# Side chains at the interface of a minibinder and molybdopterin synthase

The target is the catalytic subunit of molybdopterin synthase.

Target sequence: MGQVLFEIVDIPIVVEEVTNKVARREAGAITTFIGTVRELTKGRRTLYLEYEAYETMAVKQLMRIGEEISERWPDAKVAITHRVGRLEIMDIAVVIAVSSPHRKVAYEANEYAIERIKRIVPIWKKEFWEDGTMWIGDQLENTPYPAGKPKKEE

Starting binder sequence: SLMTDEEILEEAKKAFEEKKEEVAKAEPKDRGKIVLAFFKRMRELLGKAPEPSDYLIWEFYVLQMSLERLAQ

Modelled complex:
């Protein structure tokens, strides 16, 4: 069974499973970003979040990020898993693992990955607050979307 | 029934303009329901495409997030 480096899942993410995807004999560093659901403090308490996505395109855009990283940092290997569905406070929403021979690339490529996810991956969240109100947001609030736009058919 | 990508996008843009006007008239506390109704409509429209193109899916995503930003 092949190892899937870029995926959207509707079950809890096991962080070690994602980091194991990028472990290799040539890599002396693995960096891991773990995005979790946090409680807001300004008089509102989050009951839960729900992540939704256009999943097929989300996977394609995650794979595109992997290609961009391979071009810029040929020695990096990346795995990205994002969870969708209902998440509770402290649940893991996303794990990004990057391996490289030395730590600098692993940090740089990981930061690149999370920023690109916010820009081009069609994932959004619904946040349900205890006072009965709800908020919906993308991962990028005021930045135009043209950088992630697929090309029209030739 | 099934529709072409062009027909679906046209319907999505019409729905967006209708919801945009609703958001503009609504009290802030009521805007979330309008956004959710729009997202539901967009999923229904997309379901009428047998094989939606990446372009259509991206345009839908942009319309959805554009309405959300207007509602904030």
């Amino acid at each position: 069974m092949g190892q899937v480096l870029f995926e959207i899942v509707d079950i809890p993410i096991v962080v070690e499973e994602v980091t194991n995807k990028v472990a290799r004999r040539e890599a002396g560093a693995i960096t891991t970003f773990i995005g979790t659901v946090r409680e807001l403090t300004k008089g509102r308490r989050t009951l839960y979040l729900e992540y939704e996505a256009y999943e097929t395109m989300a996977v394609k855009q995650l794979m595109r990020i992997g290609e961009e990283i391979s071009e810029r940092w040929p020695d990096a290997k990346v795995a990205i898993t994002h969870r969708v569905g209902r998440l509770e406070i402290m649940d893991i929403a996303v794990v990004i693992a990057v391996s490289s021979p030395h730590r600098k690339v692993a940090y740089e490529a990981n930061e690149y990955a999370i920023e690109r996810i916010k820009r081009i991956v069609p994932i959004w969240k619904k946040e349900f607050w205890e006072d009965g109100t709800m908020w919906i947001g993308d991962q990028l609030e005021n930045t135009p979307y043209p950088a992630g736009k697929p090309k029209k058919e030739e | 029934s099934l529709m072409t990508d062009e027909e679906i996008l046209e319907e999505a843009k019409k729905a967006f303009e209708e919801k945009k006007e609703e958001v503009a008239k609504a009290e802030p506390k009521d805007r979330g329901k309008i956004v959710l109704a729009f997202f539901k409509r967009m999923r229904e429209l997309l379901g009428k495409a047998p094989e939606p193109s990446d372009y259509l899916i991206w345009e839908f995503y942009v319309l959805q997030m554009s309405l959300e930003r207007l509602a904030q």

Every structure and binding effect described here is computed, and none is measured.

## Around the target's Tyr54

The first variant puts isoleucine in place of Phe60, a residue on the binder's third helix that rests against the target's Tyr54. Once this mutation is introduced, the predicted interaction strengthens greatly, and the variant becomes the working design. Ile60 only grazes the tyrosine, so added contact does not explain the gain. Perhaps the smaller side chain lets its neighbours settle better around that ring.

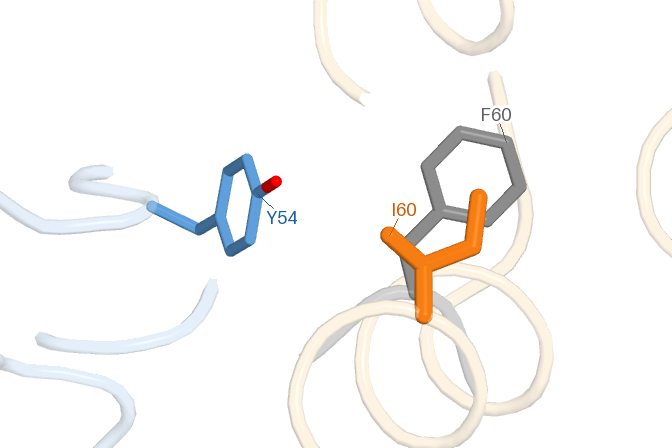
Isoleucine in place of Phe60 beside target Tyr54, with the old side chain gray, the new one orange and target residues blue. Dashes in these pictures mark polar contacts in a single prediction; the description keeps to bonds found in a majority of the models.

Next come phenylalanine in place of Arg43 and asparagine in place of Gln72. Arg43, on the binder's second helix, hydrogen-bonds to the backbone of target Ala53 and touches Trp124; the terminal Gln72 has no steady partner. When both are introduced, the modelled complex is much weaker, and the working design stands. No reliable binding arrangement emerges. Phenylalanine cannot supply arginine's hydrogen bond, a plausible cost, though the two effects cannot be separated.

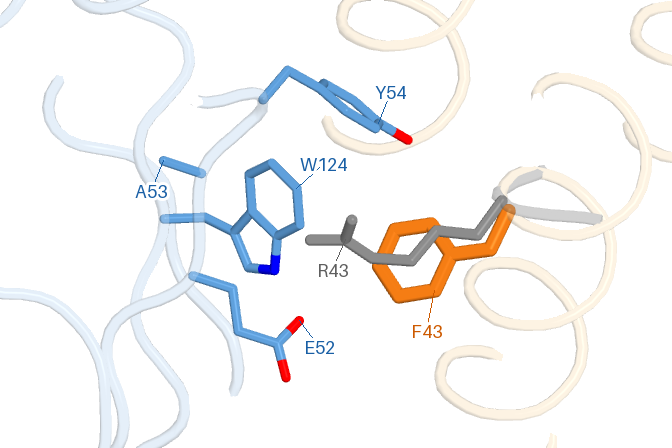
Phenylalanine in place of Arg43, overlaid on the earlier pose near target Ala53, Tyr54 and Trp124.

## Facing the target's Asp138 and Tyr145

Glycine goes in place of Arg69, which sits late in the third helix, forming a salt bridge with target Asp138 and lying against Tyr145. Predicted affinity decreases relative to the working design, so arginine stays. Gly69 makes no lasting contact, and binder Met65 loses touch with target Trp124 and Tyr145. The missing charge pair and glycine's tendency to loosen helices may both contribute.

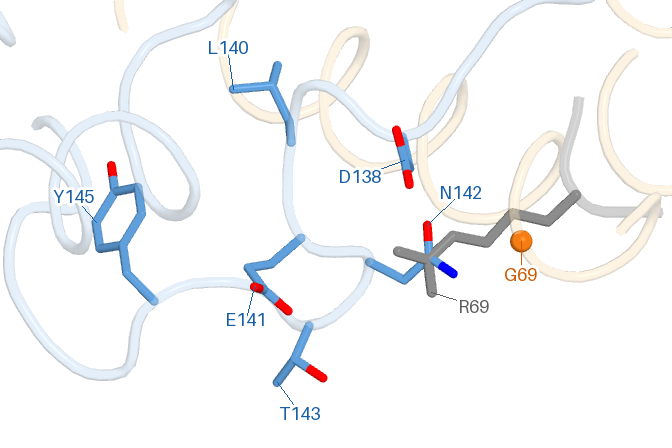
Glycine in place of Arg69, with target Asp138, Glu141 and Tyr145.

One turn back, valine is tried in place of Met65, which reaches the target's Trp124, Asp138 and Tyr145. Here the mutation lowers predicted binding and is dropped. Val65 retains only Asp138, and binder Glu68 comes away from target Ile136. A short, branched side chain probably cannot span the surface that flexible methionine covers.

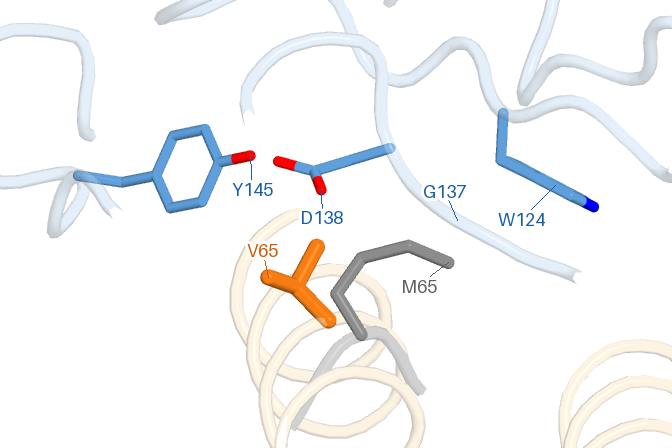
Valine in place of Met65, with target Trp124, Asp138 and Tyr145.

## Along the binder's second and third helices

This variant has methionine in place of Trp58 and leucine in place of Gln64, both on the third helix. Trp58 nestles among target Met57, Ile120, Lys149 and Pro150, while Gln64 hydrogen-bonds to target Tyr54. Think of the pair as a large downgrade to predicted binding; neither is kept. The binder's placement becomes uncertain. Losing a broad ring, losing a hydrogen bond, or both could be responsible.

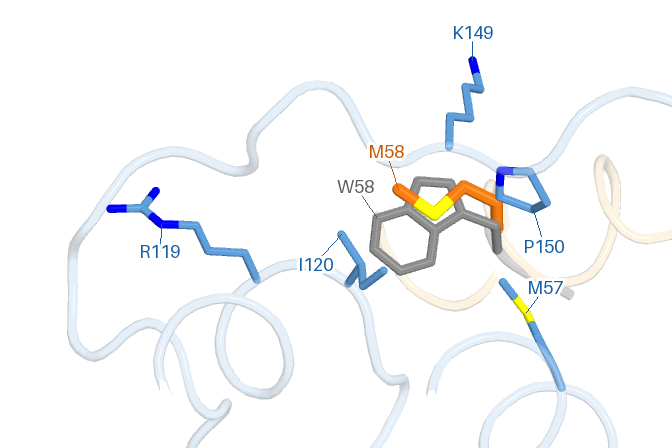
Methionine in place of Trp58, overlaid on the earlier pose near target Met57, Ile120 and Pro150.

On the second helix, tyrosine goes in place of Met42, which only brushes the target's Tyr54. Once it is introduced, the computed interaction weakens sharply, so methionine remains. There is no trustworthy structure from which to read new contacts. A bulky, rigid ring may crowd the interface or disturb the binder's own core, so light contact with the target need not mean spare room.

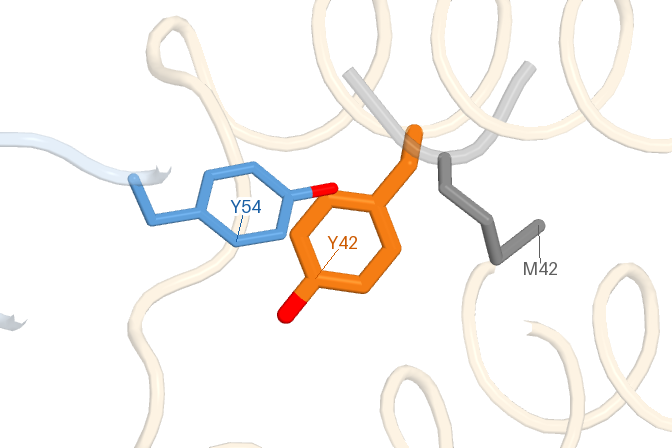
Tyrosine in place of Met42, overlaid on the earlier pose beside target Tyr54.

Now tyrosines go in place of both Asp54 and Trp58. Binder Asp54 forms a salt bridge with target Lys60 and touches Pro150, at the edge of the patch that the tryptophan covers. With these mutations, the predicted complex is far weaker, and the variant is set aside. Its geometry is unresolved, but the chemistry suggests two costs: the acid opposite the lysine is gone, and the ring at binder position 58 is smaller.

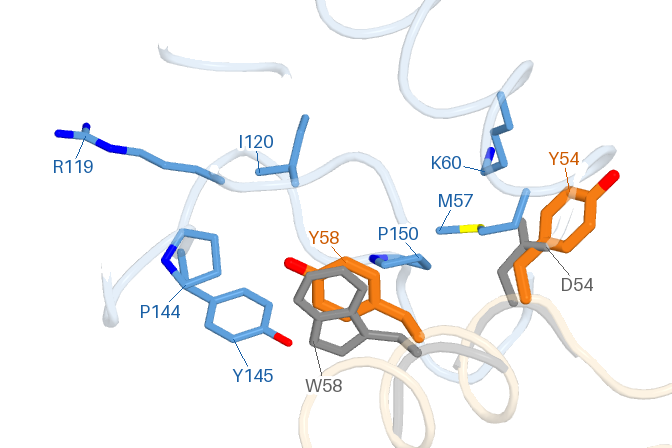
Tyrosines in place of Asp54 and Trp58, with target Met57, Lys60, Ile120 and Pro150.

Another pairing puts tryptophan in place of Tyr55 and valine in place of Trp58. Tyr55 lies along target Lys149 and Lys152, sharing the former with Trp58. Expected affinity falls far below that of the working design, which is retained. The model cannot place this binder with confidence. A tryptophan one turn away apparently does not make up for the one removed, though it may also do harm of its own.

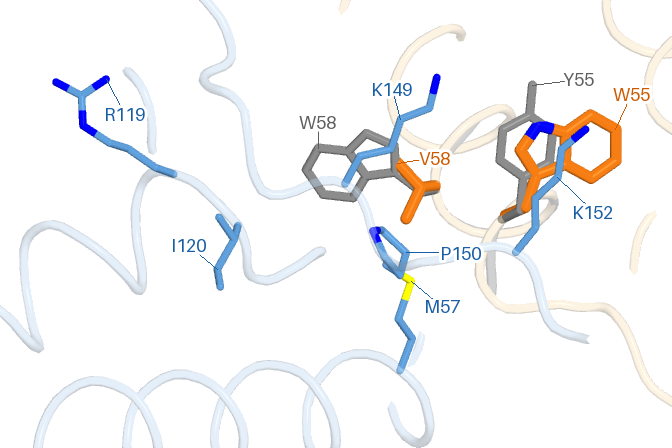
Valine in place of Trp58 and tryptophan in place of Tyr55, overlaid on the earlier pose near target Met57, Lys149 and Lys152.

Isoleucine in place of Glu59 and threonine in place of Arg69 alter residues that form salt bridges with target Lys149 and Asp138, respectively. Here the mutations lower modelled binding and are not carried forward. Neither new side chain holds a target contact. The result agrees with glycine at position 69 in suggesting that arginine's reach and charge matter, but leaves the share of Glu59 unknown.

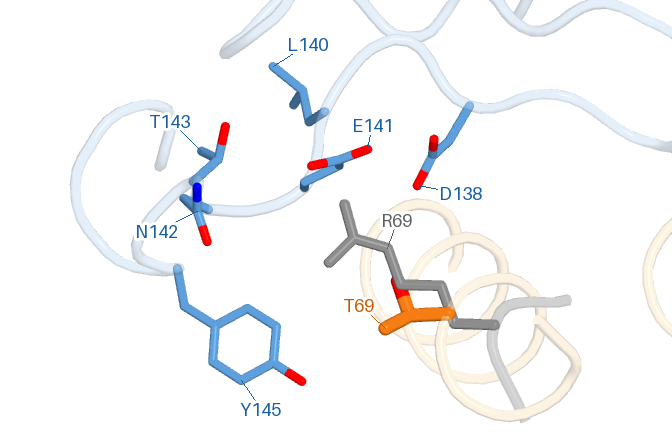
Threonine in place of Arg69, with target Asp138, Glu141 and Tyr145.

The next variant carries asparagine in place of Glu59 and histidine in place of Gln64, changing the partners of target Lys149 and Tyr54. This amounts to a major downgrade in predicted binding, and both are discarded. No dependable complex is found. Asparagine lacks the charge for a salt bridge, and histidine may not reproduce glutamine's hydrogen-bond geometry, even though both replacements are polar.

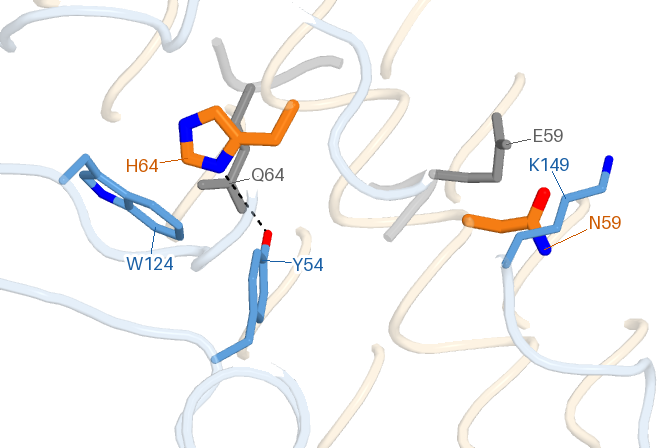
Histidine in place of Gln64 and asparagine in place of Glu59, with target Tyr54, Trp124 and Lys149.

Serine in place of Arg43 and alanine in place of Met65 change residues that meet the target's Trp124 from different helices. Once they are introduced, the predicted interaction weakens greatly, leaving the working design as it is. Where the binder would sit is unclear. Shortening both side chains probably uncovers part of that tryptophan and puts the backbone of target Ala53 out of reach.

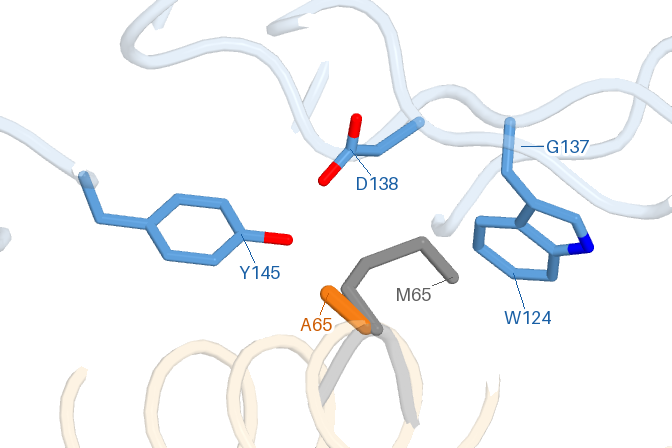
Alanine in place of Met65, overlaid on the earlier pose near target Trp124, Asp138 and Tyr145.

## The target's Ile136 strand and the interface edges

Glutamate in place of Gly47 comes with alanine in place of Glu68. Gly47, on the second helix, has no regular target contact; Glu68, on the third, hydrogen-bonds to target Trp135 and touches Ile136 and Gly137. When the pair is introduced, the modelled complex is tighter, and this becomes the working design. Glu47 finds no partner and Ala68 only skims the strand, so new contacts do not explain the gain. Both mutations may stabilize their helices, and removing an acid near target Asp138 may ease repulsion.

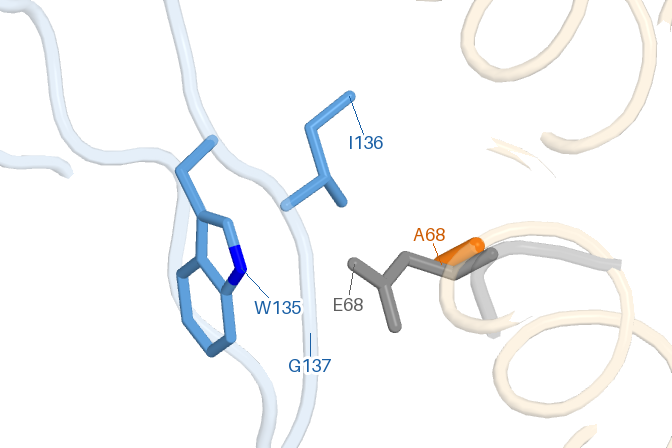
Alanine in place of Glu68, with target Trp135, Ile136 and Gly137.

Outside the helices, glutamate goes in place of Ser53 and asparagine in place of Gln72. Ser53 has no steady partner, while Gln72 now leans on target Trp135. Predicted affinity increases, and both mutations join the working design. Binder Glu53 hydrogen-bonds to the backbone of target Glu153. Asn72 keeps the Trp135 contact and bonds to the backbone of target Ile136. Either bond could help secure an edge. Asn72 also appeared alongside Phe43, which suggests that the phenylalanine caused that earlier loss, although the surrounding sequence differed.

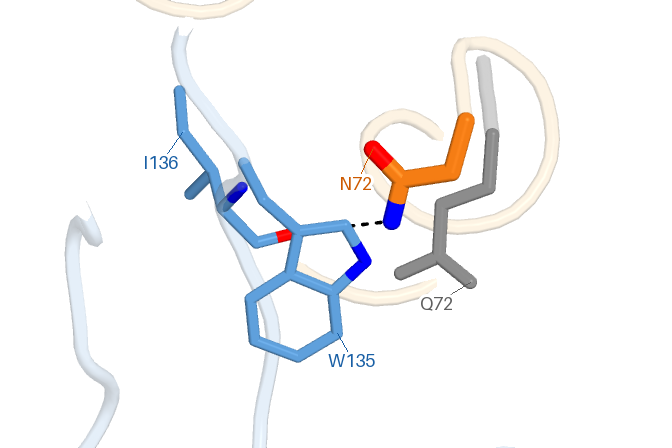
Asparagine in place of Gln72, with target Trp135 and Ile136.

On the second helix, serine goes in place of Val35, which touches target Ile136, and tyrosine in place of Leu46, which touches target Tyr54. Here the combination lowers computed binding and is not adopted. Tyr46 still meets the target tyrosine, joined by binder Ile60, but Ser35 scarcely reaches Ile136, and binder Glu53 loses its backbone bond. Poorer nonpolar cover of the strand is one possible cause, and extra bulk at position 46 is another.

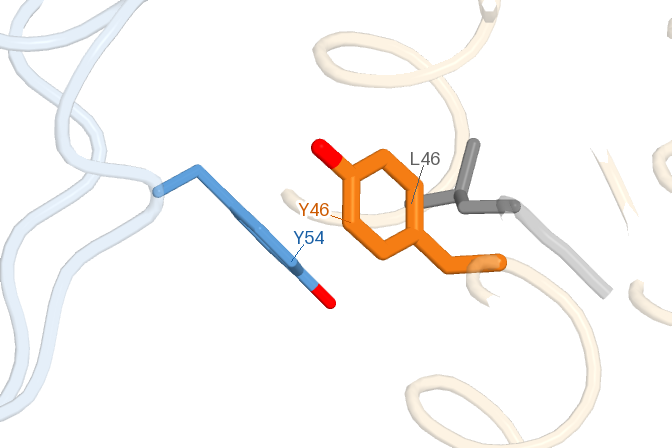
Tyrosine in place of Leu46, beside target Tyr54.

## Around the target's Ile120 and Trp124

Tyrosine in place of Trp58 is now tested alone. In the working design, this tryptophan contacts target Met57, Ile120, Tyr145, Lys149 and Pro150. Think of the mutation as a steep downgrade to predicted binding; tryptophan stays. Tyr58 keeps only Met57, and binder Tyr61 loses its hydrogen bond to the backbone of target Ile123. The broad double ring seems necessary to fill this site, which fits the paired variants carrying methionine, tyrosine or valine here.

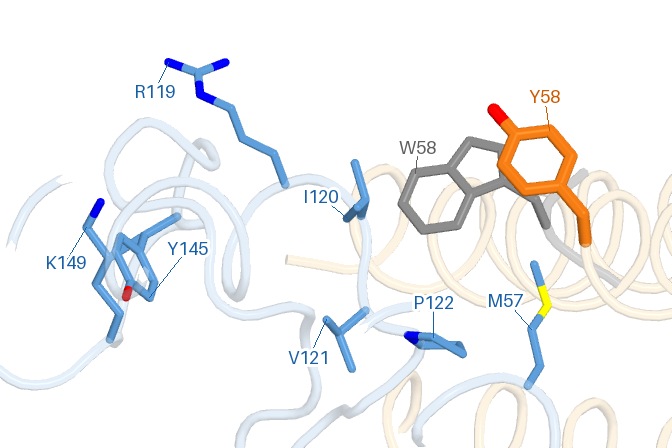
Tyrosine in place of Trp58, with target Met57, Ile120, Tyr145 and Lys149.

Leucine in place of Gly32 accompanies valine in place of Met65. Gly32, on the second helix, lightly touches target Met134 and Ile136, while Met65 now lies against target Trp124, Gly137 and Asp138. Once both are introduced, the modelled interaction weakens greatly, and neither is retained. Leu32 makes fuller contact with its partners, but Val65 touches Asp138 and Tyr145 and again misses Trp124. Binder Glu53 also loses its backbone bond. The added packing apparently cannot offset these losses, and leucine may itself shift the binder.

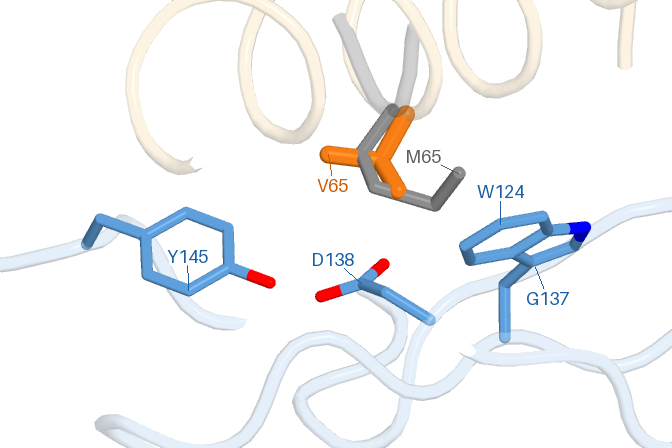
Valine in place of Met65, with target Trp124, Gly137, Asp138 and Tyr145.

Lysine goes in place of Arg43 and isoleucine in place of Tyr61. Both original residues contact target Tyr54 and Trp124, and Tyr61, on the third helix, also meets target Pro122 and bonds to the Ile123 backbone. With these mutations, the predicted complex is much weaker, so the working design stands. Lys43 has no stable contact. Ile61 touches target Tyr54, Pro122 and Tyr145 but gives up Trp124 and the hydrogen bond, while binder Trp58 slips off target Ile120. Uncovering Trp124 is a likely cost, to which either mutation could contribute.

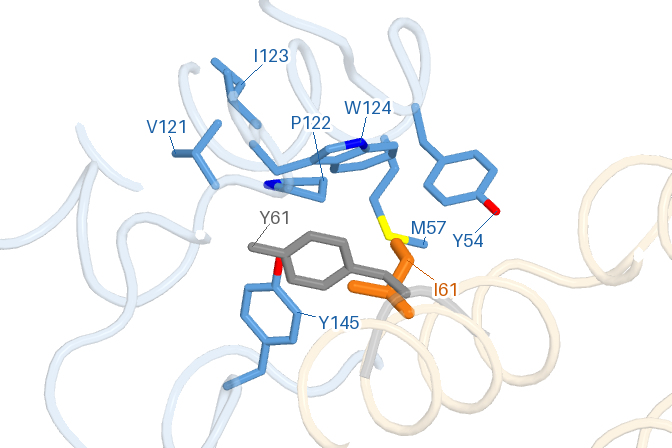
Isoleucine in place of Tyr61, with target Tyr54, Pro122, Ile123 and Trp124.

## The whole interface

The best design of the series has glutamates in place of Gly47 and Ser53, isoleucine in place of Phe60, alanine in place of Glu68 and asparagine in place of Gln72. Its predicted binding is far better than that of the start, and its interface is modelled with confidence.

Final sequence: SLMTDEEILEEAKKAFEEKKEEVAKAEPKDRGKIVLAFFKRMRELLEKAPEPEDYLIWEIYVLQMSLARLAN

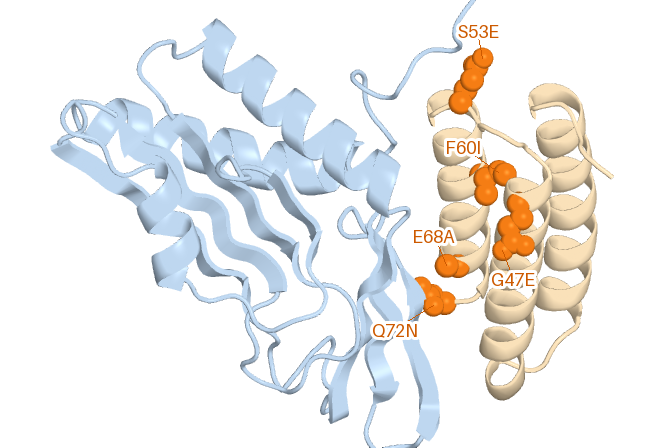
The final complex, with the target pale blue, the binder pale orange and side chains that differ from the start as orange spheres.

The predictions favor a binder with large aromatic side chains at its centre. The clearest case is Trp58, between target Met57, Ile120 and Pro150, where even tyrosine falls well short. Single mutations also support the long, flexible Met65 against target Trp124 and the positive Arg69 opposite target Asp138. Near target Tyr54, they favor moderate bulk: isoleucine at binder position 60 and methionine at 42.

Paired mutations give less direct support for Tyr61 and Arg43 against target Trp124, Gln64 bonding to target Tyr54, acidic Asp54 facing target Lys60, and nonpolar Val35 and Leu46 on the second helix. Toward the edges, the predictions favor binder Glu47 together with Ala68, and Glu53 together with Asn72, the latter pair bonding to the target's backbone. They argue against shortening the side chains that reach target Trp124, removing the charge at binder position 69, shrinking Trp58, or placing aromatic rings at binder positions 42 and 60.